Side-chain replacements in a minibinder against a bacterial DUF2281 domain-containing protein

Target, the DUF2281 domain-containing protein: MPDTEEVLRKIFHQLPETQQQTLLDYAEFLSQRYATEAVPVAEYPLDISRPQEESVVKAVRRLSKKYPMLDSKKLFEKTSSFMMRNLIHGEESASLIDEMEVFFEEHYQAYRSERSKD

Starting minibinder: MKKSKSKSEELRELYRKFREAMDEFYEFYKELGLDDDPEVKRELMKMDERFYKYMKENFGDDEEFEKFLKQ

Predicted structure:
Amino acid sequence: MPDTEEVLRKIFHQLPETQQQTLLDYAEFLSQRYATEAVPVAEYPLDISRPQEESVVKAVRRLSKKYPMLDSKKLFEKTSSFMMRNLIHGEESASLIDEMEVFFEEHYQAYRSERSKD
Amino acid sequence: MKKSKSKSEELRELYRKFREAMDEFYEFYKELGLDDDPEVKRELMKMDERFYKYMKENFGDDEEFEKFLKQ
């Protein structure tokens, strides 16, 4: 009996990184809409590598996927600020993405600290 | 002729870049099923307001800025 999860994993591995992200986005959409129970949130950041070139908005999408335990809605004000710094103030994407990675990691550590109190 | 981009050209380019980025943000939240979420809508409106304020401060009185205001 083929394991559907294993088949999906193999397909995912064969996809280019852009299509891997698209598949993940769609899976999250389906989960939000059709999950019958609360979906377990990963305890640790997912293994999603940073591409050599990406826009600030694409980095927001990637980091949101990498840290699914963090609430994307609560982080929106800060992540939109990064986008505005790039678009309006001309700050370099790579430098802003470096800052964003630190920002997400710091919030992850705060998340871990809150849960470790339990 | 040494002519930099006009304010009108700069505004059009900036507006296009902003709309493209906003469209990408919207599509991201739509993929998450959150495009109707009140908090997401409010934050998108805040981005529009910040962009509008920046344009007014830097391009106020341009015809392109007035055209943008009619949206």

All structures and outcomes described here are computed predictions, and no binding has been measured.

The first candidate, F25→A + F28→M, is predicted to impair binding. In the starting binder, F25 rests against target V57, V60, F76, S80 and M83, and F28 against target R61 and S64. The candidate cannot be placed reliably on the target, plausibly because alanine leaves a largely hydrophobic patch uncovered.

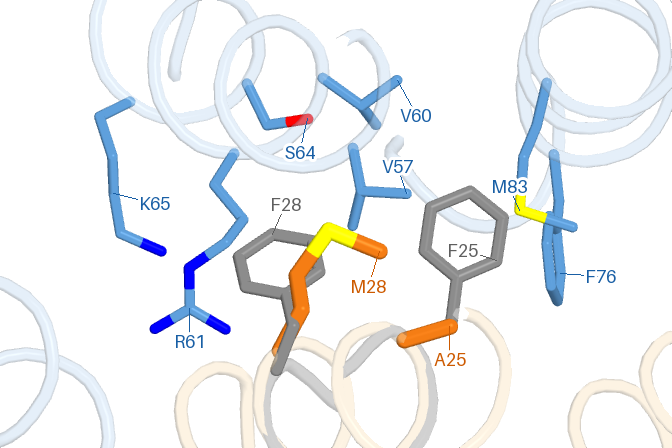
F25→A + F28→M overlaid on the earlier pose near target V57, R61 and F76, with old side chains gray, new ones orange and target residues blue. Each close-up shows one of several predicted models, with close polar atoms joined by dashes; the text counts only contacts that most of the models share.

The A21→Y + F25→E + M47→T candidate is predicted to bind less strongly than the parent sequence, the best design so far. All three original residues touch target M83, and the new binding mode is uncertain. Burying a glutamate there would be costly, although tyrosine and threonine may share the blame.

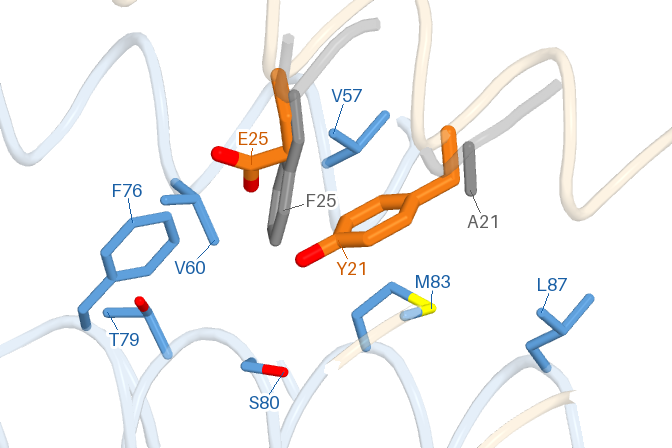
F25→E + A21→Y beside target V57, F76, M83 and L87.

For F28→R + E31→R, the prediction is greatly weakened binding. No dependable complex emerges. The parent's F28 lies against target R61 and E31 forms a salt bridge with it, so two arginines here would presumably repel a former partner.

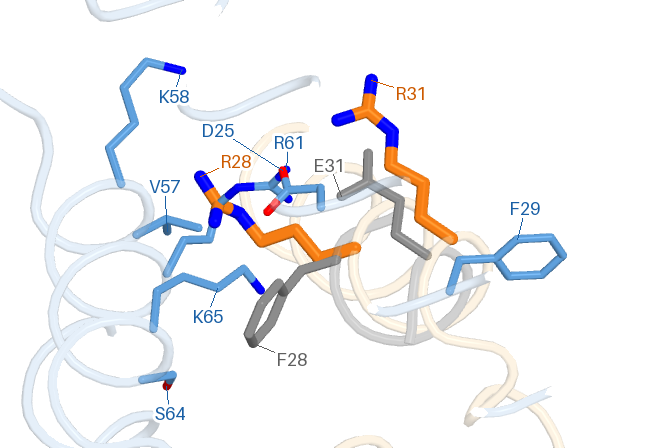
F28→R + E31→R overlaid on the earlier pose near target K58, R61 and S64.

Under F28→H, the interface is expected to become stronger. Histidine keeps a flat ring against target R61 and turns a simple contact with target S64 into a hydrogen bond. A small polar ring appears to suit this site, and H28 enters the parent sequence.

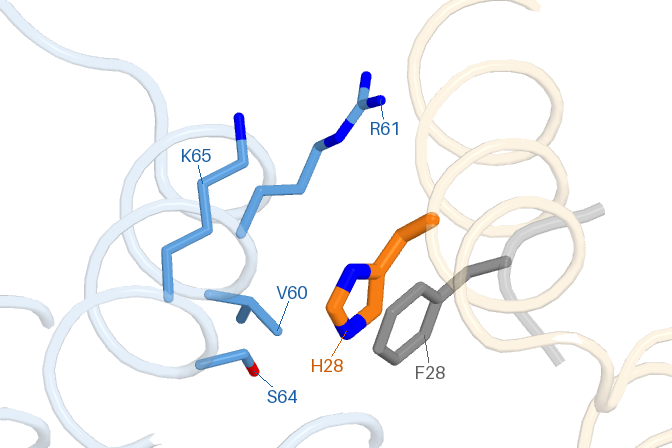
F28→H beside target R61 and S64.

With D36→K + E43→I + K46→R + R50→E, modelled binding is stronger than that of the parent. I43 extends the old contact with target F76 to E77, and R46 gains a salt bridge to that glutamate. Position 36 stays off the target, E50 largely gives up the contact with target M84, and binder E39 loses its bridge to target K73 and sits near the like-charged E77. Exchanging an acid for a hydrophobic group beside F76 and E77 plausibly helps, but no replacement is isolated. All four are carried forward.

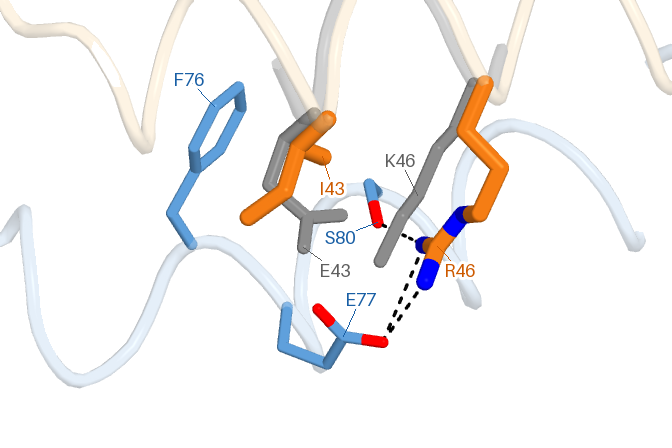
E43→I + K46→R beside target F76, E77 and S80.

E24→Q + Y29→L is expected to make no difference to binding. Q24 still touches target V57 but forfeits the salt bridges to K58 and R61, while L29 keeps target F76 and loses S72. Binder E39 no longer crowds target E77, which may offset these losses. The parent is retained.

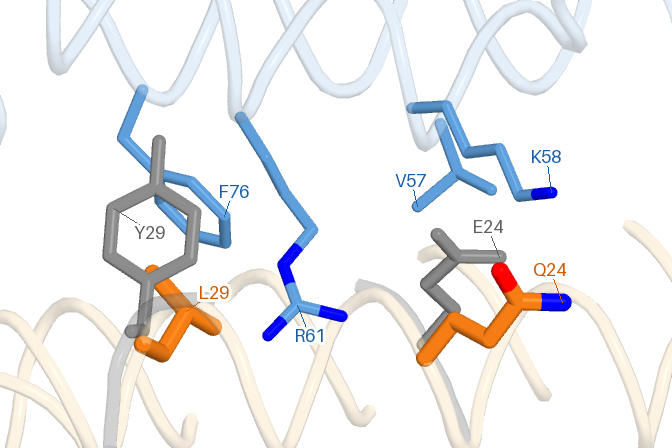
E24→Q + Y29→L near target V57, K58, R61 and F76, with the old binder overlaid on the new pose.

The A21→E + E24→D + L34→K candidate is predicted to bind about as strongly as the parent. E21 touches target L87 as alanine did, and the shorter D24 preserves both salt bridges. K34 trades contact with target K73 for a bridge to target E28. The added contacts bring no evident benefit, and the replacements are not kept.

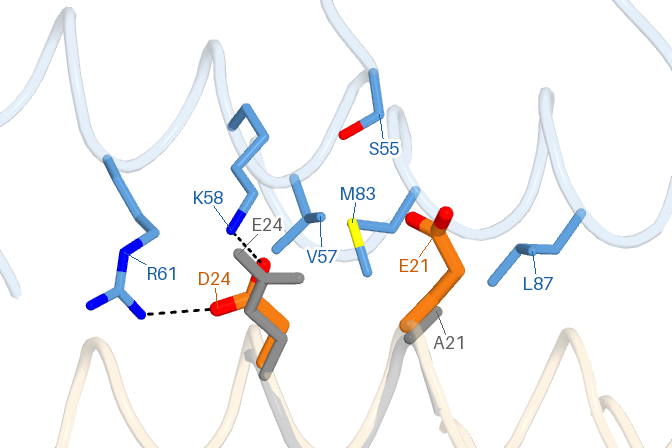
E24→D + A21→E near target K58, R61 and L87, with the old binder overlaid on the new pose.

For E31→D + D37→E + M47→I, computed binding falls sharply. The parent's E31 and D37 pair with target R61 and K73, and M47 spans target S80, M83 and M84. The candidate has no reliable placement. Since the charges are conserved, altered reach and branching are the likely causes.

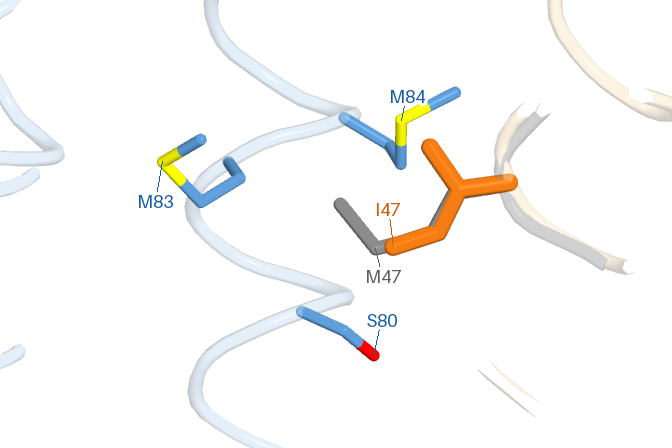
M47→I overlaid on the earlier pose beside target S80, M83 and M84.

Under L44→M, the predicted interface is neither stronger nor weaker. Methionine lies against target F76 just as leucine does, while contacts elsewhere are both gained and lost. Either hydrophobic chain seems adequate, and the parent keeps L44.

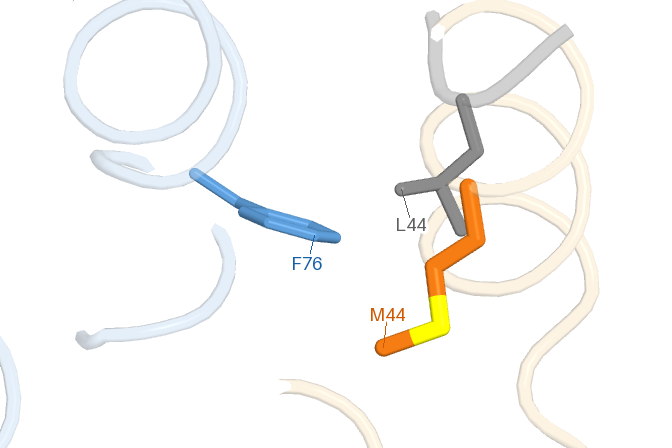
L44→M beside target F76.

With H28→Y + I43→V + M47→I, expected binding is far weaker than that of the parent. Y28 hydrogen-bonds to target S72 as well as S64, but V43 no longer reaches target E77 and I47 loses target S80. Binder F18, E24 and Y29 also shed contacts. An extra hydrogen bond apparently cannot make up for poorer packing across the site.

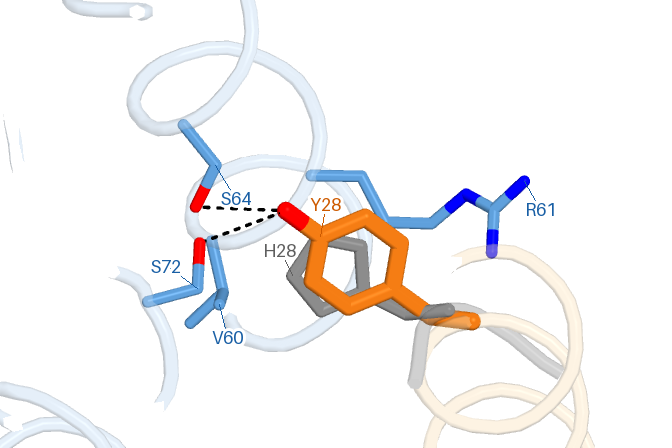
H28→Y beside target R61, S64 and S72.

K17→R + F25→L is predicted to improve binding. Position 17 only grazes the target with either side chain. L25 retains target V57, F76 and M83 while releasing S80, and binder M47 now reaches F76. Leucine may cover the patch while letting its neighbour settle closer, though its effect is not separated from that of R17. Both join the parent sequence.

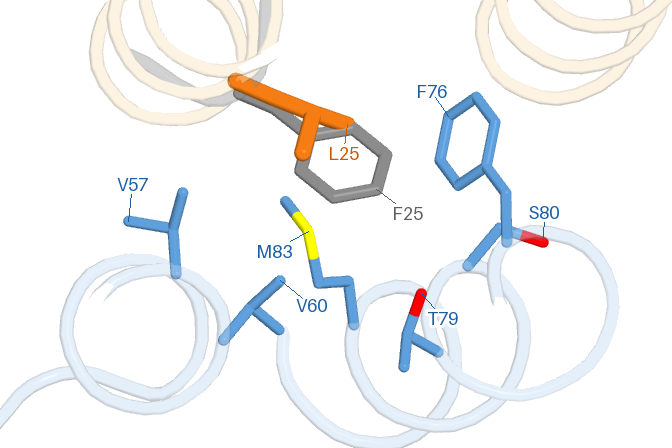
F25→L beside target V57, F76, S80 and M83.

The L14→R + E49→R + F68→V candidate is predicted to bind more strongly than the parent. L14 only brushes target L87, whereas R14 hydrogen-bonds to the backbone of target I88. This bond is the most direct explanation, but positions 49 and 68, which make no lasting target contact, could act through charge or folding. All three are adopted.

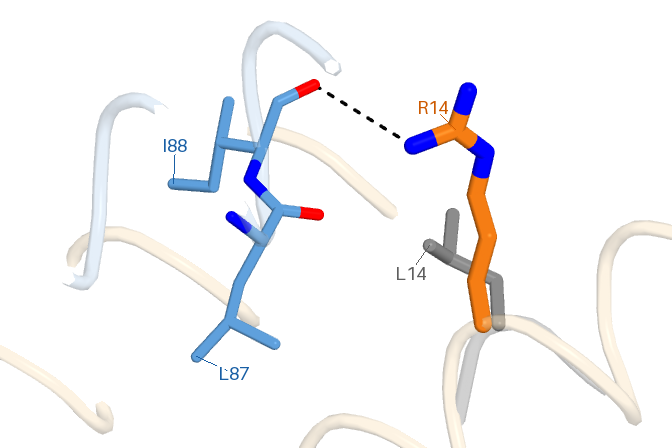
L14→R beside target L87 and I88.

For M1→S + E50→Q + Y54→W + M55→L, predicted binding is essentially unchanged. Positions 1 and 55 remain off the interface, position 50 stays marginal, and tryptophan meets target I88 as tyrosine does. The larger ring finds no new partner, and the parent stands.

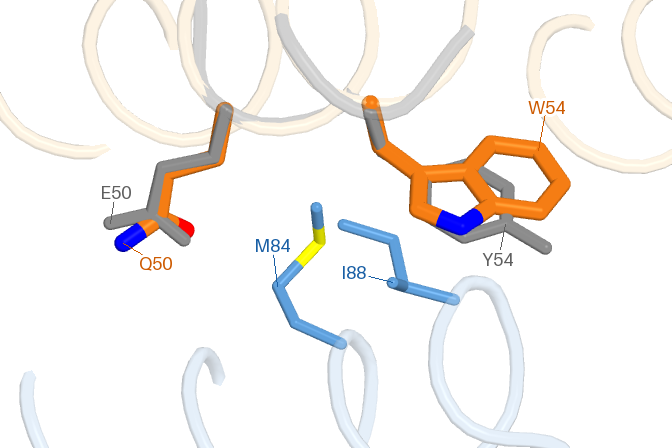
E50→Q + Y54→W beside target M84 and I88.

Under E24→Q + H28→Y + D37→E + M47→Y, the interface is expected to become much weaker. The replacements disturb the binder's links to target K58, R61, S64 and K73, and put a rigid ring where methionine fits among target F76, S80, M83 and M84. With the resulting arrangement uncertain, the loss cannot be traced to one position.

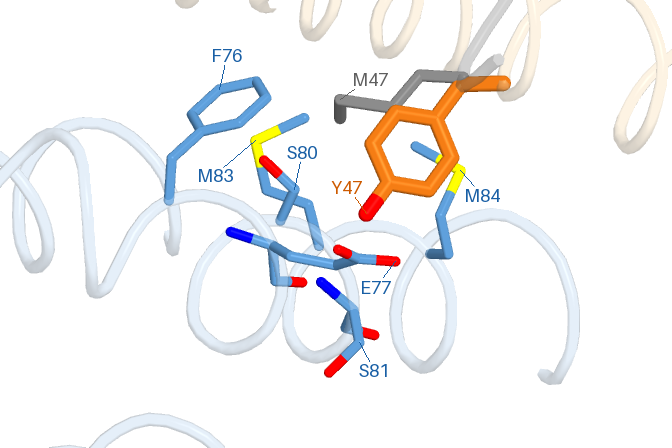
M47→Y beside target F76, S80, M83 and M84.

With R17→A + I43→F + L44→V + E50→M, modelled binding falls far below that of the parent. A17 remains peripheral, M50 picks up target I88, and F43 adds target S80. However, V44 no longer reaches target F76, binder L25 loses it too, and Y29 parts from target S72. A bulkier residue beside a shorter one may unsettle the packing around F76.

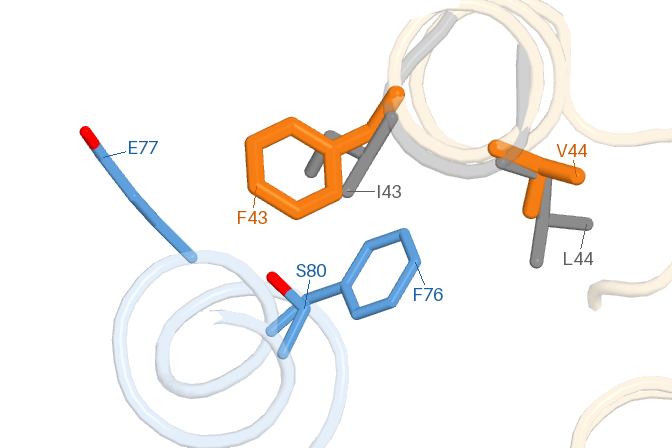
I43→F + L44→V near target F76, E77 and S80, with the old binder overlaid on the new pose.

I43→K + R46→P is expected to impair binding. K43 still touches target F76 and takes over the salt bridge to E77, while P46 leaves the interface. Binder L25 and Y29 again lose target F76 and S72, respectively. Proline, lacking a backbone amide hydrogen, may distort the binder's second helix.

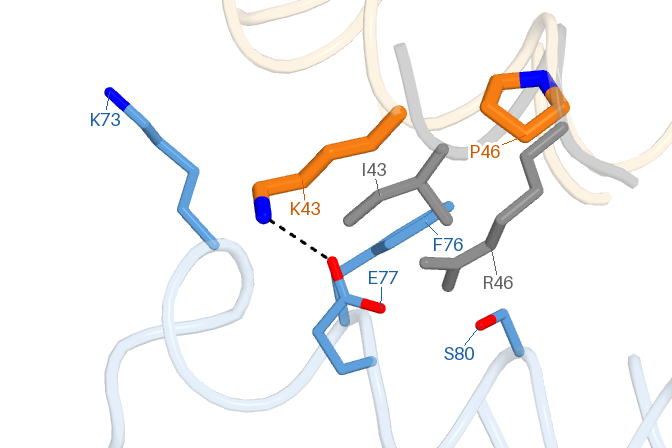
I43→K + R46→P beside target F76 and E77.

The Y54→P candidate is predicted to bind less strongly than the parent. Proline still touches target I88, so the contacts do not explain the loss. Disruption of the second helix is a reasonable inference.

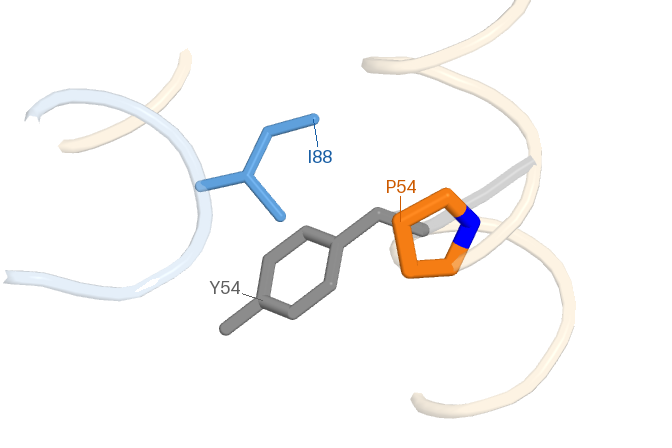
Y54→P beside target I88.

For D37→K + E39→D + R46→Y + Y54→M, the prediction is weakened binding. K37 loses the salt bridge to target K73, although D39 forms one instead. Y46 abandons target E77 for M84, and M54 keeps target I88. Binder F18, Y29 and M47 each lose a contact, suggesting that the changed charges shift the wider fit.

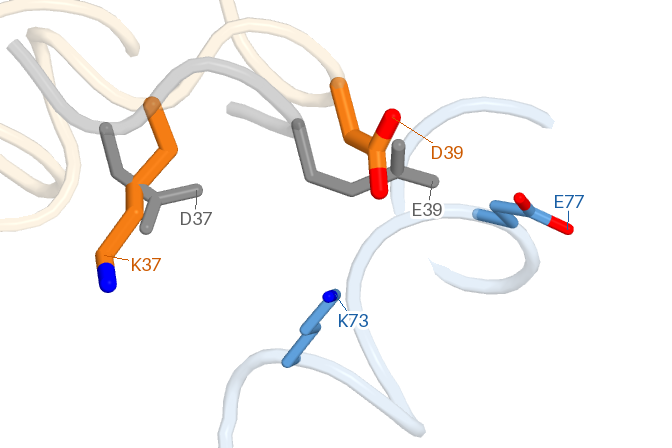
D37→K + E39→D beside target K73 and E77.

The best design overall therefore carries L14→R + K17→R + F25→L + F28→H + D36→K + E43→I + K46→R + E49→R + R50→E + F68→V. It is predicted to bind far better than the starting minibinder, through a confidently modelled interface.

Its sequence is: MKKSKSKSEELRERYRRFREAMDELYEHYKELGLDKDPEVKRILMRMDREFYKYMKENFGDDEEFEKVLKQ

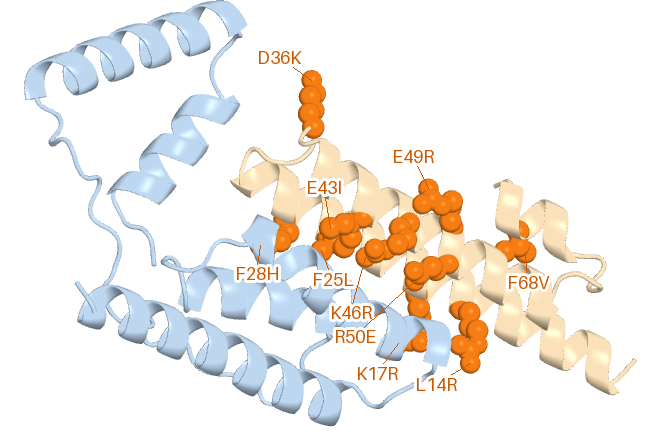
The final complex, with the target pale blue, the binder pale orange and side chains that differ from the start as orange spheres.

The predictions favor a hydrophobic centre over target V57, F76, M83 and M84, supplied by binder L25, I43, L44 and M47 and supported by F18, Y29 and V40. Leucine or methionine serves at position 44, and either tyrosine or tryptophan at 54 covers target I88. Around this centre, they favor histidine at 28 for target S64, arginine at 14 for the backbone of target I88, and complementary charges: E31 for target R61, D37 for target K73, and R42 and R46 for target E77. Binder E24 also pairs with target K58 and R61, but its charge appears dispensable.

The predictions disfavor proline in the second helix and, on the evidence of combined replacements only, a very small or acidic residue at 25, arginines facing target R61, tyrosine at 28 and valine at 44. Every candidate that alters D37 or M47 is expected to bind less well, so both are best preserved.